# Substitutions in a minibinder against a DUF559 domain protein

The target is a DUF559 domain-containing protein from Candidatus Falkowbacteria.

Target sequence: MSKNSALVPRARELRLTMTDAEEIVWEALRAKRFLSLKFRRQMPLVLGEYHVVVDFYCSRLKLVIEIDGSIHQRAEVKDYDALREEILRLSGYRIFRCTNSDVRNNIAIVLDRLERLIYTISSVY

Starting binder sequence: MKRYYIAFRRRGTTYAYEIDEEDFKLMQKIAELMEKLEDMPEEEFEAYQELLIKRLLRLIEKAEKNQ

Modelled complex:
């Protein structure tokens, strides 16, 4: 992977200001409001030679939640996203993905899908 | 020769940035503490997040100056 194969962020882009979709999900998850589980936002994980920051995380379940935004057409961005997901899965993390549109338009369905995944994870253990 | 990276998502976009080993190991120590202390109070967790973000910002600013 080349040093400059992805977008180099500006400092302002790294501020922790949440998007509307991120706020909606966080309000549903914070303070153990969802199934009495503790979620963290913007959680850093160390996976081999990679430092990966995820949108939301529950350590008890090794569960990562990611909100997909608008996809730029750059191939290099898509390659990094796929690599990141593969690294997470190989490290034993479960990944739940939802779109900004689903979150903004129907958070109840998003939370229902999330609850179903959590029950699947819990029944295996 | 190992190469170290940070990959993060912001507003649905994935960014990747190569960092040196010293910076990677420092950020690794902080991140592992945040994960290991599951019951860490939210205020303390957010304080560690701020340290990581400030460190990352300094790394990016340094890289931009060298361009």
């Amino acid at each position: 992977m080349s040093k400059n194969s992805a977008l180099v962020p500006r400092a302002r882009e790294l501020r922790l200001t949440m998007t509307d979709a991120e706020e909606i999900v966080w309000e549903a998850l914070r303070a153990k409001r969802f199934l009495s589980l503790k979620f963290r936002r913007q959680m850093p994980l160390v996976l081999g030679e990679y430092h990966v920051v995820v949108d939301f995380y529950c350590s008890r379940l090794k569960l990562v939640i990611e909100i997909d935004g608008s996809i730029h057409q750059r191939a290099e961005v898509k390659d990094y996203d796929a690599l990141r997901e593969e690294i997470l899965r190989l490290s034993g993390y479960r990944i739940f993905r939802c779109t900004n549109s689903d979150v903004r338009n129907n958070i109840a369905i998003v939370l229902d899908r999330l609850e179903r995944l959590i029950y699947t994870i819990s029944s295996v253990y | 020769m190992k190469r170290y990276y940070i990959a993060f998502r912001r507003r649905g976009t994935t960014y990747a940035y190569e960092i040196d080993e010293e910076d990677f190991k420092l950020m690794q120590k902080i991140a592992e503490l945040m994960e290991k202390l599951e019951d860490m109070p939210e205020e303390e967790f957010e304080a560690y997040q701020e340290l990581l973000i400030k460190r990352l910002l300094r790394l990016i600013e340094k890289a931009e100056k060298n361009q």

All structures and outcomes here are predicted by a model rather than measured, and real binding may differ.

Round 1. The binder's strands take two substitutions, F to M at position 8 and Y to F at position 15, whose original side chains rest on target V53 and L7, respectively. The variant is predicted to perform on par with the starting design, which remains the current lead. M8 still covers V53, while F15 has no lasting contact, suggesting that the L7 contact contributes little.

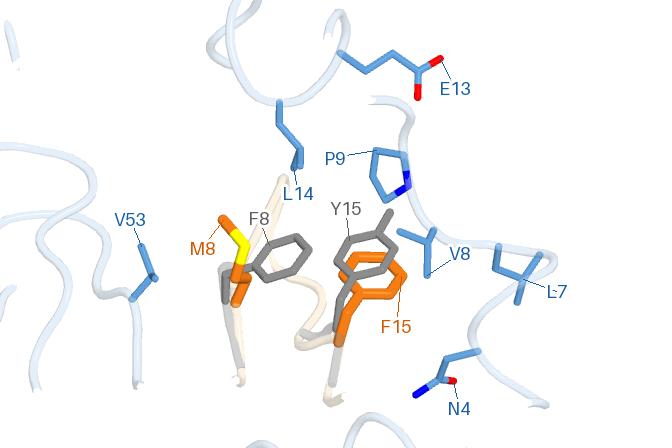
F to M at 8 and Y to F at 15 near target V53 and L7, with old side chains gray, new ones orange and target residues blue. Throughout, dashed lines are the polar contacts of just the one model drawn; only those that persist from model to model count as bonds in the text.

Round 2. The substitutions are Y to K at position 15, beside target L7, and A to S at position 31, where the first helix meets target P44. The computed effect on binding is neutral, and neither is kept. S31 stays on P44 and hydrogen-bonds to target H51, but the binder shifts and its first strand lets go of target V53. Gain and loss may cancel.

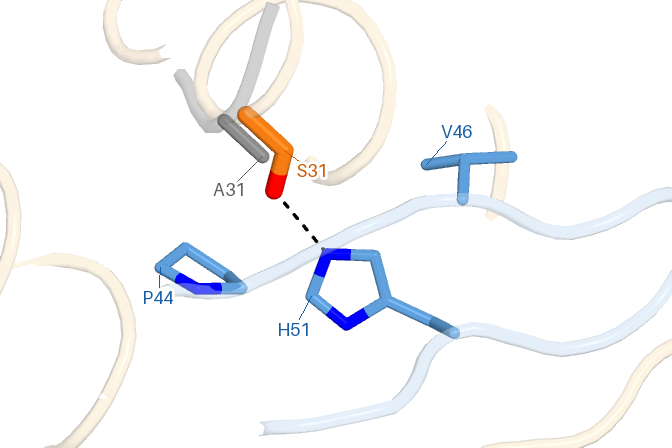
A to S at 31, with target P44, V46 and H51.

Round 3. This round combines R to F at position 11, E to Q at 18, E to F at 35 and E to M at 61. Binder R11 lies against target T19, and E35 touches target M43 and hydrogen-bonds to Y57 and Y93; the other two make no stable contact. Think of the set as neutral for predicted binding, leaving the lead unchanged. F11 adds target E13, and F35 lies on target M43, L45 and Y57, where nonpolar packing perhaps compensates for the lost hydrogen bonds.

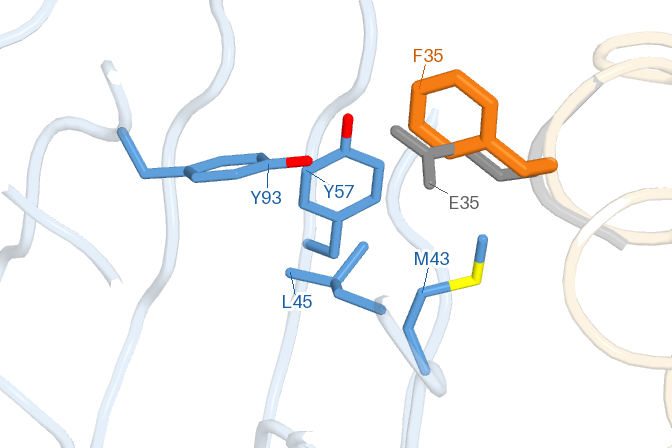
E to F at 35, with target M43, L45, Y57 and Y93.

Round 4. The binder changes from R to T at position 9 and L to P at position 52. Its R9 forms a salt bridge with target E66 and a hydrogen bond to the I67 backbone, while L52, in the second helix, rests on target P44. Modelled binding moves downward, and the pair is dropped. No reliable bound arrangement emerges. Proline lacks the amide hydrogen that a helix needs, making it a plausible cause, though the two effects cannot be separated.

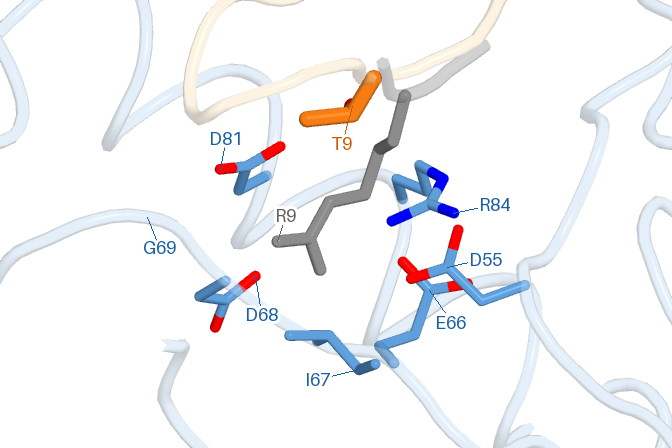
R to T at 9, with target residues including E66, I67 and R84.

Round 5. Lysine enters twice: R to K at position 9, the partner of target E66, and L to K at position 57, which touches target A11 and L14. The pair leaves predicted binding essentially unchanged and is not retained. K9 pairs with target D68 and D81 instead, so this acidic patch seems to offer a cation several partners. K57 only grazes target L14.

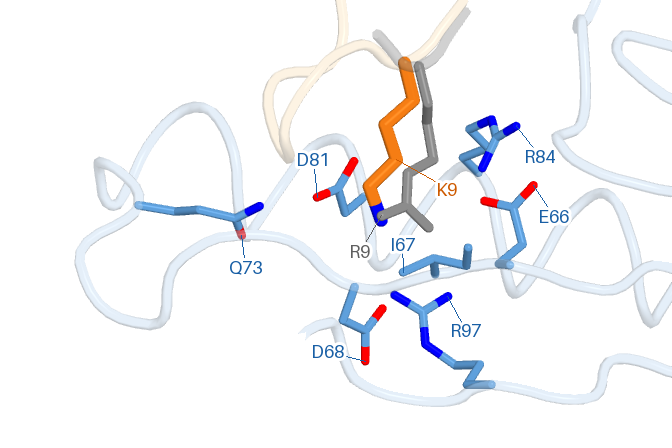
R to K at 9, with target residues including E66, D68 and D81.

Round 6. The substitutions are I to L at position 6, F to Y at 24, L to F at 37 and L to V at 56. Binder I6 touches target H51, F24 covers V46 and E49 through H51, L37 brushes R40, and L56 meets L14. The variant is expected to match the current lead, which stands. Y24 hydrogen-bonds to the backbone of target G48 but leaves V46 and Y50, and V56 nearly loses L14. These look like small, offsetting trades.

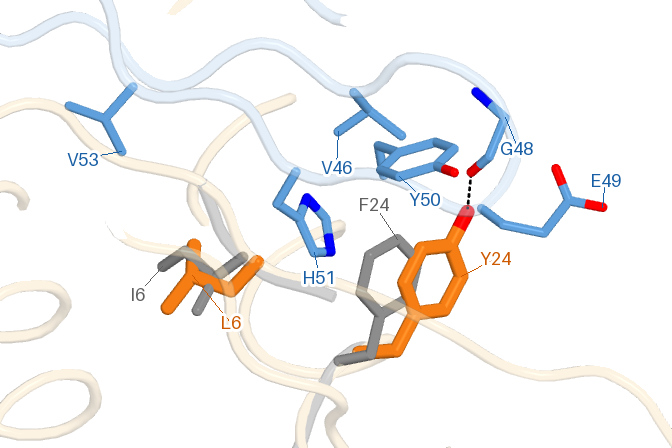
F to Y at 24 and I to L at 6, with target residues including G48, E49 and H51.

Round 7. The binder changes from A to F at position 7 and I to F at position 53. Its A7 makes only backbone hydrogen bonds, to target H51 and V53, and I53 scarcely reaches target L14. The computed verdict is strongly favorable, and this variant becomes the current lead. With the binder repositioned, F7 nestles among target Y50, V52, Y80, L83, R84 and I87, while F53 meets A11 and R15. Filling the largely hydrophobic pocket between target strand and helix is the likeliest explanation, although neither substitution is tested alone.

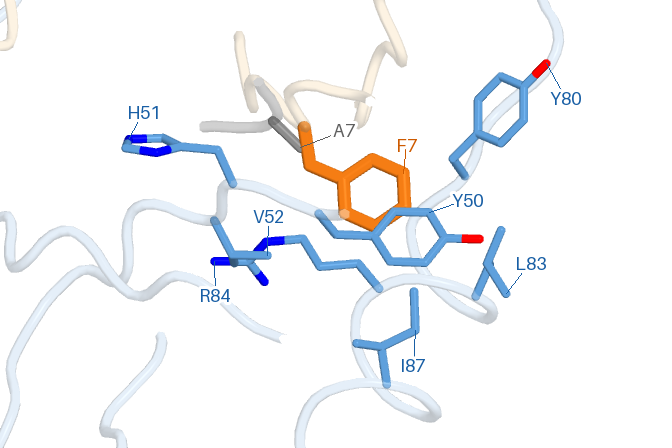
A to F at 7, with target Y50, H51, V52, Y80, L83, R84 and I87.

Round 8. A hydroxyl is removed by Y to F at position 5 and added by F to Y at position 45. Binder Y5 pairs its backbone with target E49 and H51 and leans on Y50; F45 lies on target R40 and M43. The pair amounts to a predicted upgrade and is carried forward. F5 preserves the old contacts, Y45 adds a hydrogen bond to the target's R41 backbone, and F7 regains backbone pairing with target V53. Either bond could contribute.

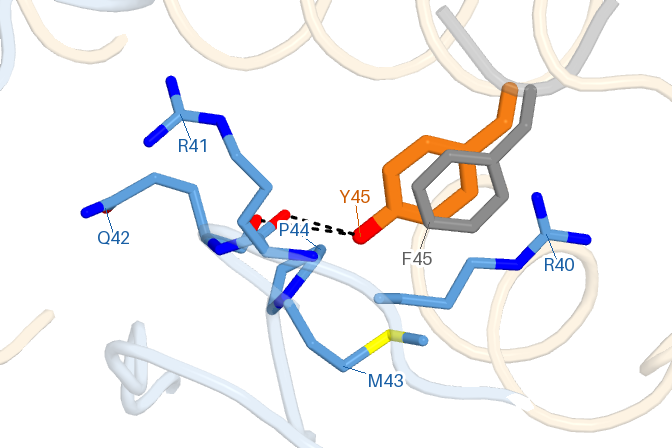
F to Y at 45, with target R40 through P44.

Round 9. The substitutions are F to I at position 7, F to V at 8, T to K at 13 and R to K at 58. Binder F7 occupies the pocket, F8 touches target L14 and V53, T13 meets D79, and R58 meets L7. Modelled binding falls sharply, and the set is discarded. I7 no longer reaches target Y80 or I87 and loses the backbone bond to V53, while the other three make little or no contact. An underfilled pocket probably explains part of the loss.

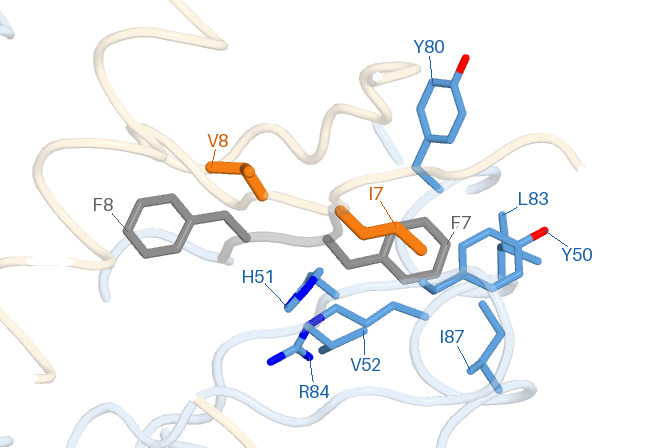
F to I at 7 and F to V at 8, with target residues including Y50, Y80 and I87.

Round 10. The changes are M to I at position 27, on target H51, and E to D at position 38, which touches target K38, forms a salt bridge with R60 and bonds through its backbone to R40. Predicted binding is about the same, so the lead holds. I27 keeps H51, and the shorter D38 exchanges the salt bridge for a hydrogen bond to target S59. The R60 pairing thus appears dispensable.

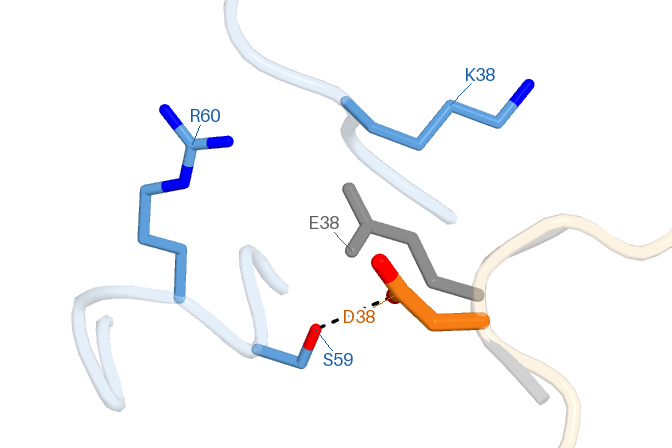
E to D at 38, with target K38, S59 and R60.

Round 11. This round brings A to F at position 16, M to I at 27, Q to K at 28 and Q to H at 49. The first three touch target Y80, H51 and V46, respectively; binder Q49 hydrogen-bonds to target R15 and the backbone of R41 and Q42. The variant is predicted to outperform the current lead and replaces it. The binder shifts, F16 spans target Y50 and Y80, and H49 keeps the backbone bonds while resting on R41. I27 and K28 retain their partners. Added ring packing may be responsible, but no single substitution can claim the gain.

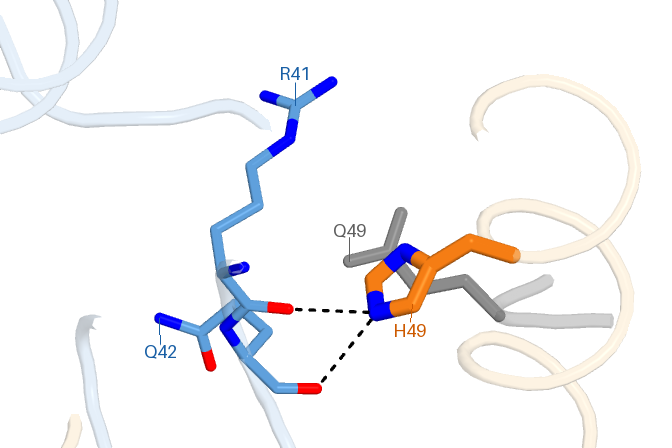
Q to H at 49, with target R41 and Q42 and the old binder overlaid on the new pose.

Round 12. The substitutions are R to K at position 11, a loop site skimming target T19 and G69, and E to M at position 46, which rests on target W26 and forms a salt bridge with R41. The computed call is strongly unfavorable, and both are dropped. In a shifted arrangement, K11 touches T19, and M46 keeps W26 but cannot pair with R41. Since position 11 tolerates phenylalanine in round 3, the missing charge at 46 is the likelier cause.

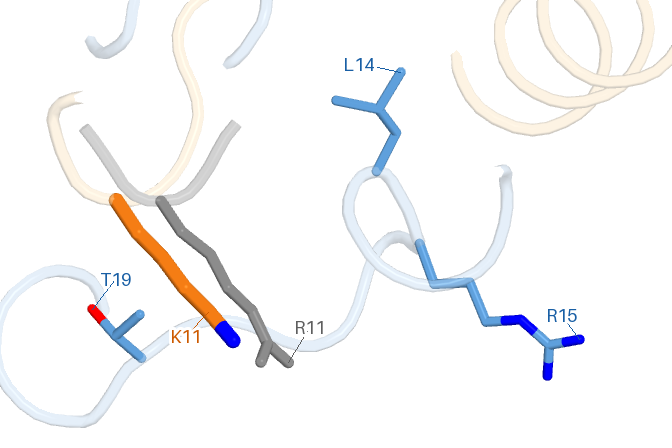
R to K at 11, with target L14, R15 and T19.

Round 13. The binder changes from I to D at position 19, which only brushes target H51, and E to R at position 61, which has no regular partner. This is a large downgrade to predicted binding, and the lead stays. The new residues hardly touch the target, so their contacts do not explain it. The binder does move, with E42 losing target A31 and L56 losing target P44.

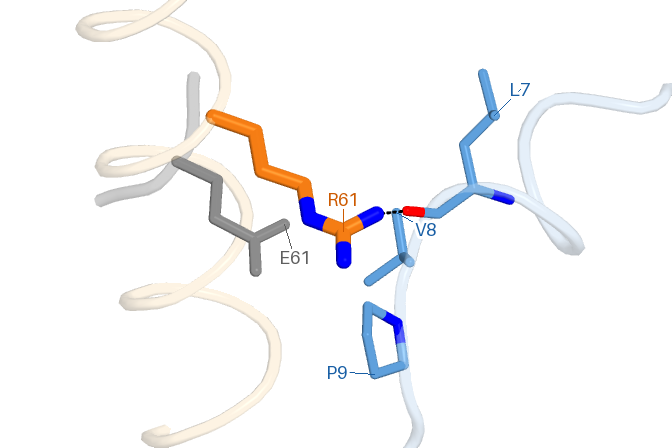
E to R at 61, with target L7, V8 and P9 and the old binder overlaid on the new pose.

Round 14. The substitutions are F to Y at position 24, over target E49, Y50 and H51, and L to T at position 57, now without a stable contact. Modelled binding moves neither up nor down, and the pair is set aside. As in round 6, Y24 gains the target's G48 backbone and gives up Y50, while T57 stays unengaged. Either aromatic ring seems adequate at 24.

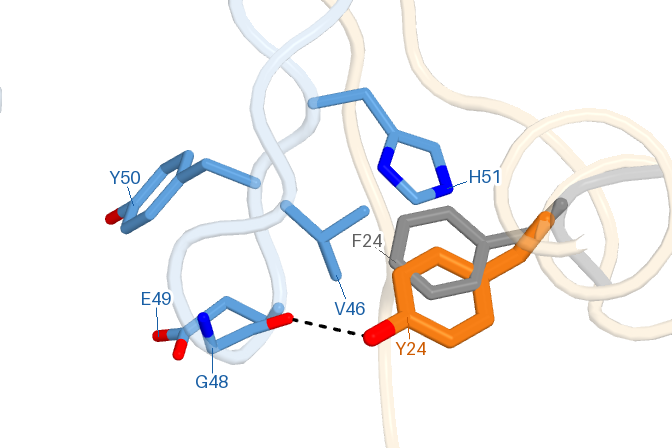
F to Y at 24, with target V46 and G48 through H51.

Round 15. The changes are I to N at position 27, on target H51, and H to D at position 49, which bonds to the backbone of target R41 and Q42. Together they greatly weaken predicted binding and are rejected. D49 forms a salt bridge with R41, but the backbone bonds vanish, as does binder E46's own bridge to R41. Aspartate cannot donate hydrogen bonds as histidine and glutamine do, which may matter here. N27 still touches H51, though its polarity could also carry a cost.

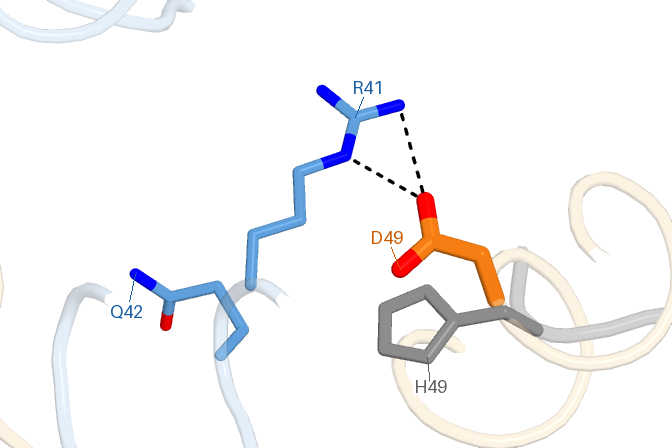
H to D at 49, with target R41 and Q42.

Round 16. The substitutions are R to N at position 9 and E to D at the unengaged position 61. Binder R9 now forms salt bridges with target D55, E66, D68 and D81, close to the positively charged R84 and R97. The variant is expected to perform on par with the current lead and is not adopted. N9 makes just a hydrogen bond to E66, and D61 remains free. Repulsion and the cost of shedding water may offset what arginine's salt bridges provide.

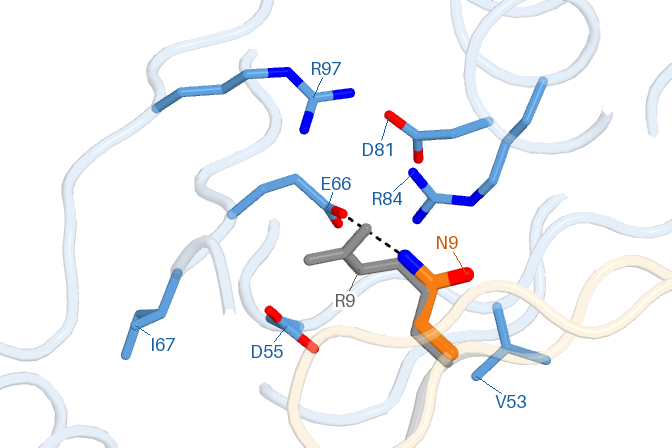
R to N at 9, with target residues including D55, E66, D81, R84 and R97.

Round 17. The binder changes from R to Y at position 11, lightly touching target T19 and G69, and E to K at position 64, which has no persistent contact. The predicted effect is neutral, and the lead is retained. Y11 settles on T19 and K64 finds no partner, consistent with both sites being peripheral.

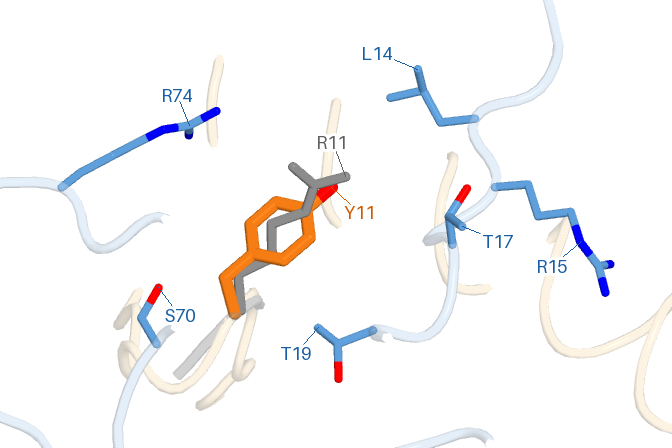
R to Y at 11, with target residues including R15, T17 and T19.

Round 18. The substitutions are Y to R at position 4, against target E49, and L to I at position 57, which lacks a firm contact. For modelled binding the pair counts as neutral, and it is not kept. The binder shifts, I57 reaches target L14 and R15, and R4 only skims G48 and E49. Binder F16 meanwhile loses target Y50, so the new packing may simply replace the old.

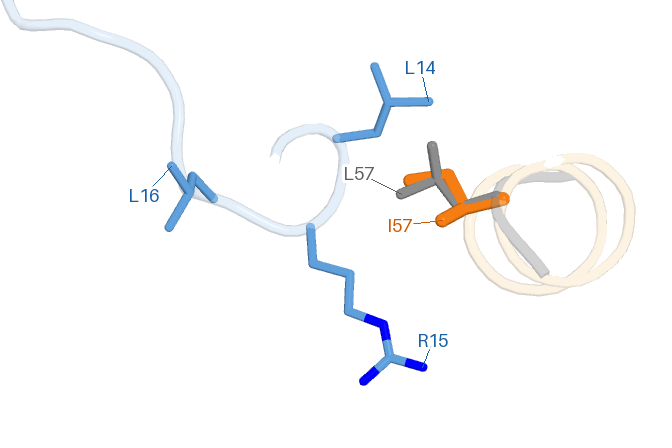
L to I at 57, with target L14, R15 and L16.

The best design overall comes from round 11. It carries the substitutions of rounds 7, 8 and 11 and is predicted to bind far better than the starting design.

Final binder sequence: MKRYFIFFRRRGTTYFYEIDEEDFKLIKKIAELMEKLEDMPEEEYEAYHELLFKRLLRLIEKAEKNQ

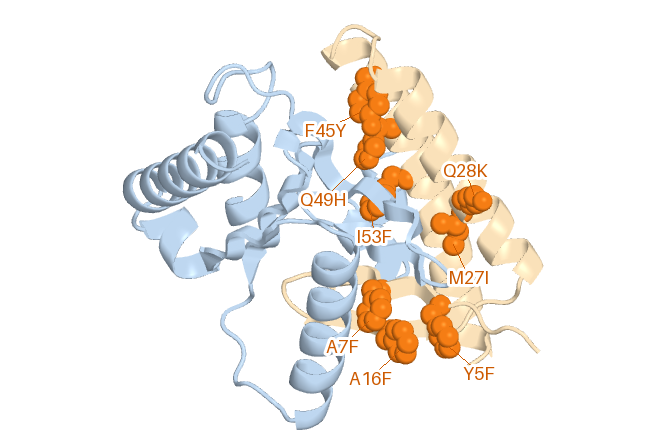
The final complex, with the target pale blue, the binder pale orange and side chains that differ from the start as orange spheres.

The predictions favor a binder whose first strand pairs, through positions 5 and 7, with the backbone of target E49, H51 and V53. They favor a large aromatic side chain at 7, filling the pocket lined by target Y50, V52, Y80, L83, R84 and I87, with another at 16 across Y50 and Y80. Along target H51, they accept phenylalanine or tyrosine at 24 and methionine or isoleucine at 27. On the binder's second helix, they favor glutamate at 46 for target R41 and a hydrogen-bond donor such as histidine at 49 for the R41 and Q42 backbone. Binder positions 9, 11 and 57 each accept several kinds of side chain.

Because every round changes several residues, the cautions are inferences. The predictions argue against shrinking binder positions 7 and 8 together, removing the charge at 46, combining asparagine at 27 with aspartate at 49, combining aspartate at 19 with arginine at 61, and placing proline in the second helix.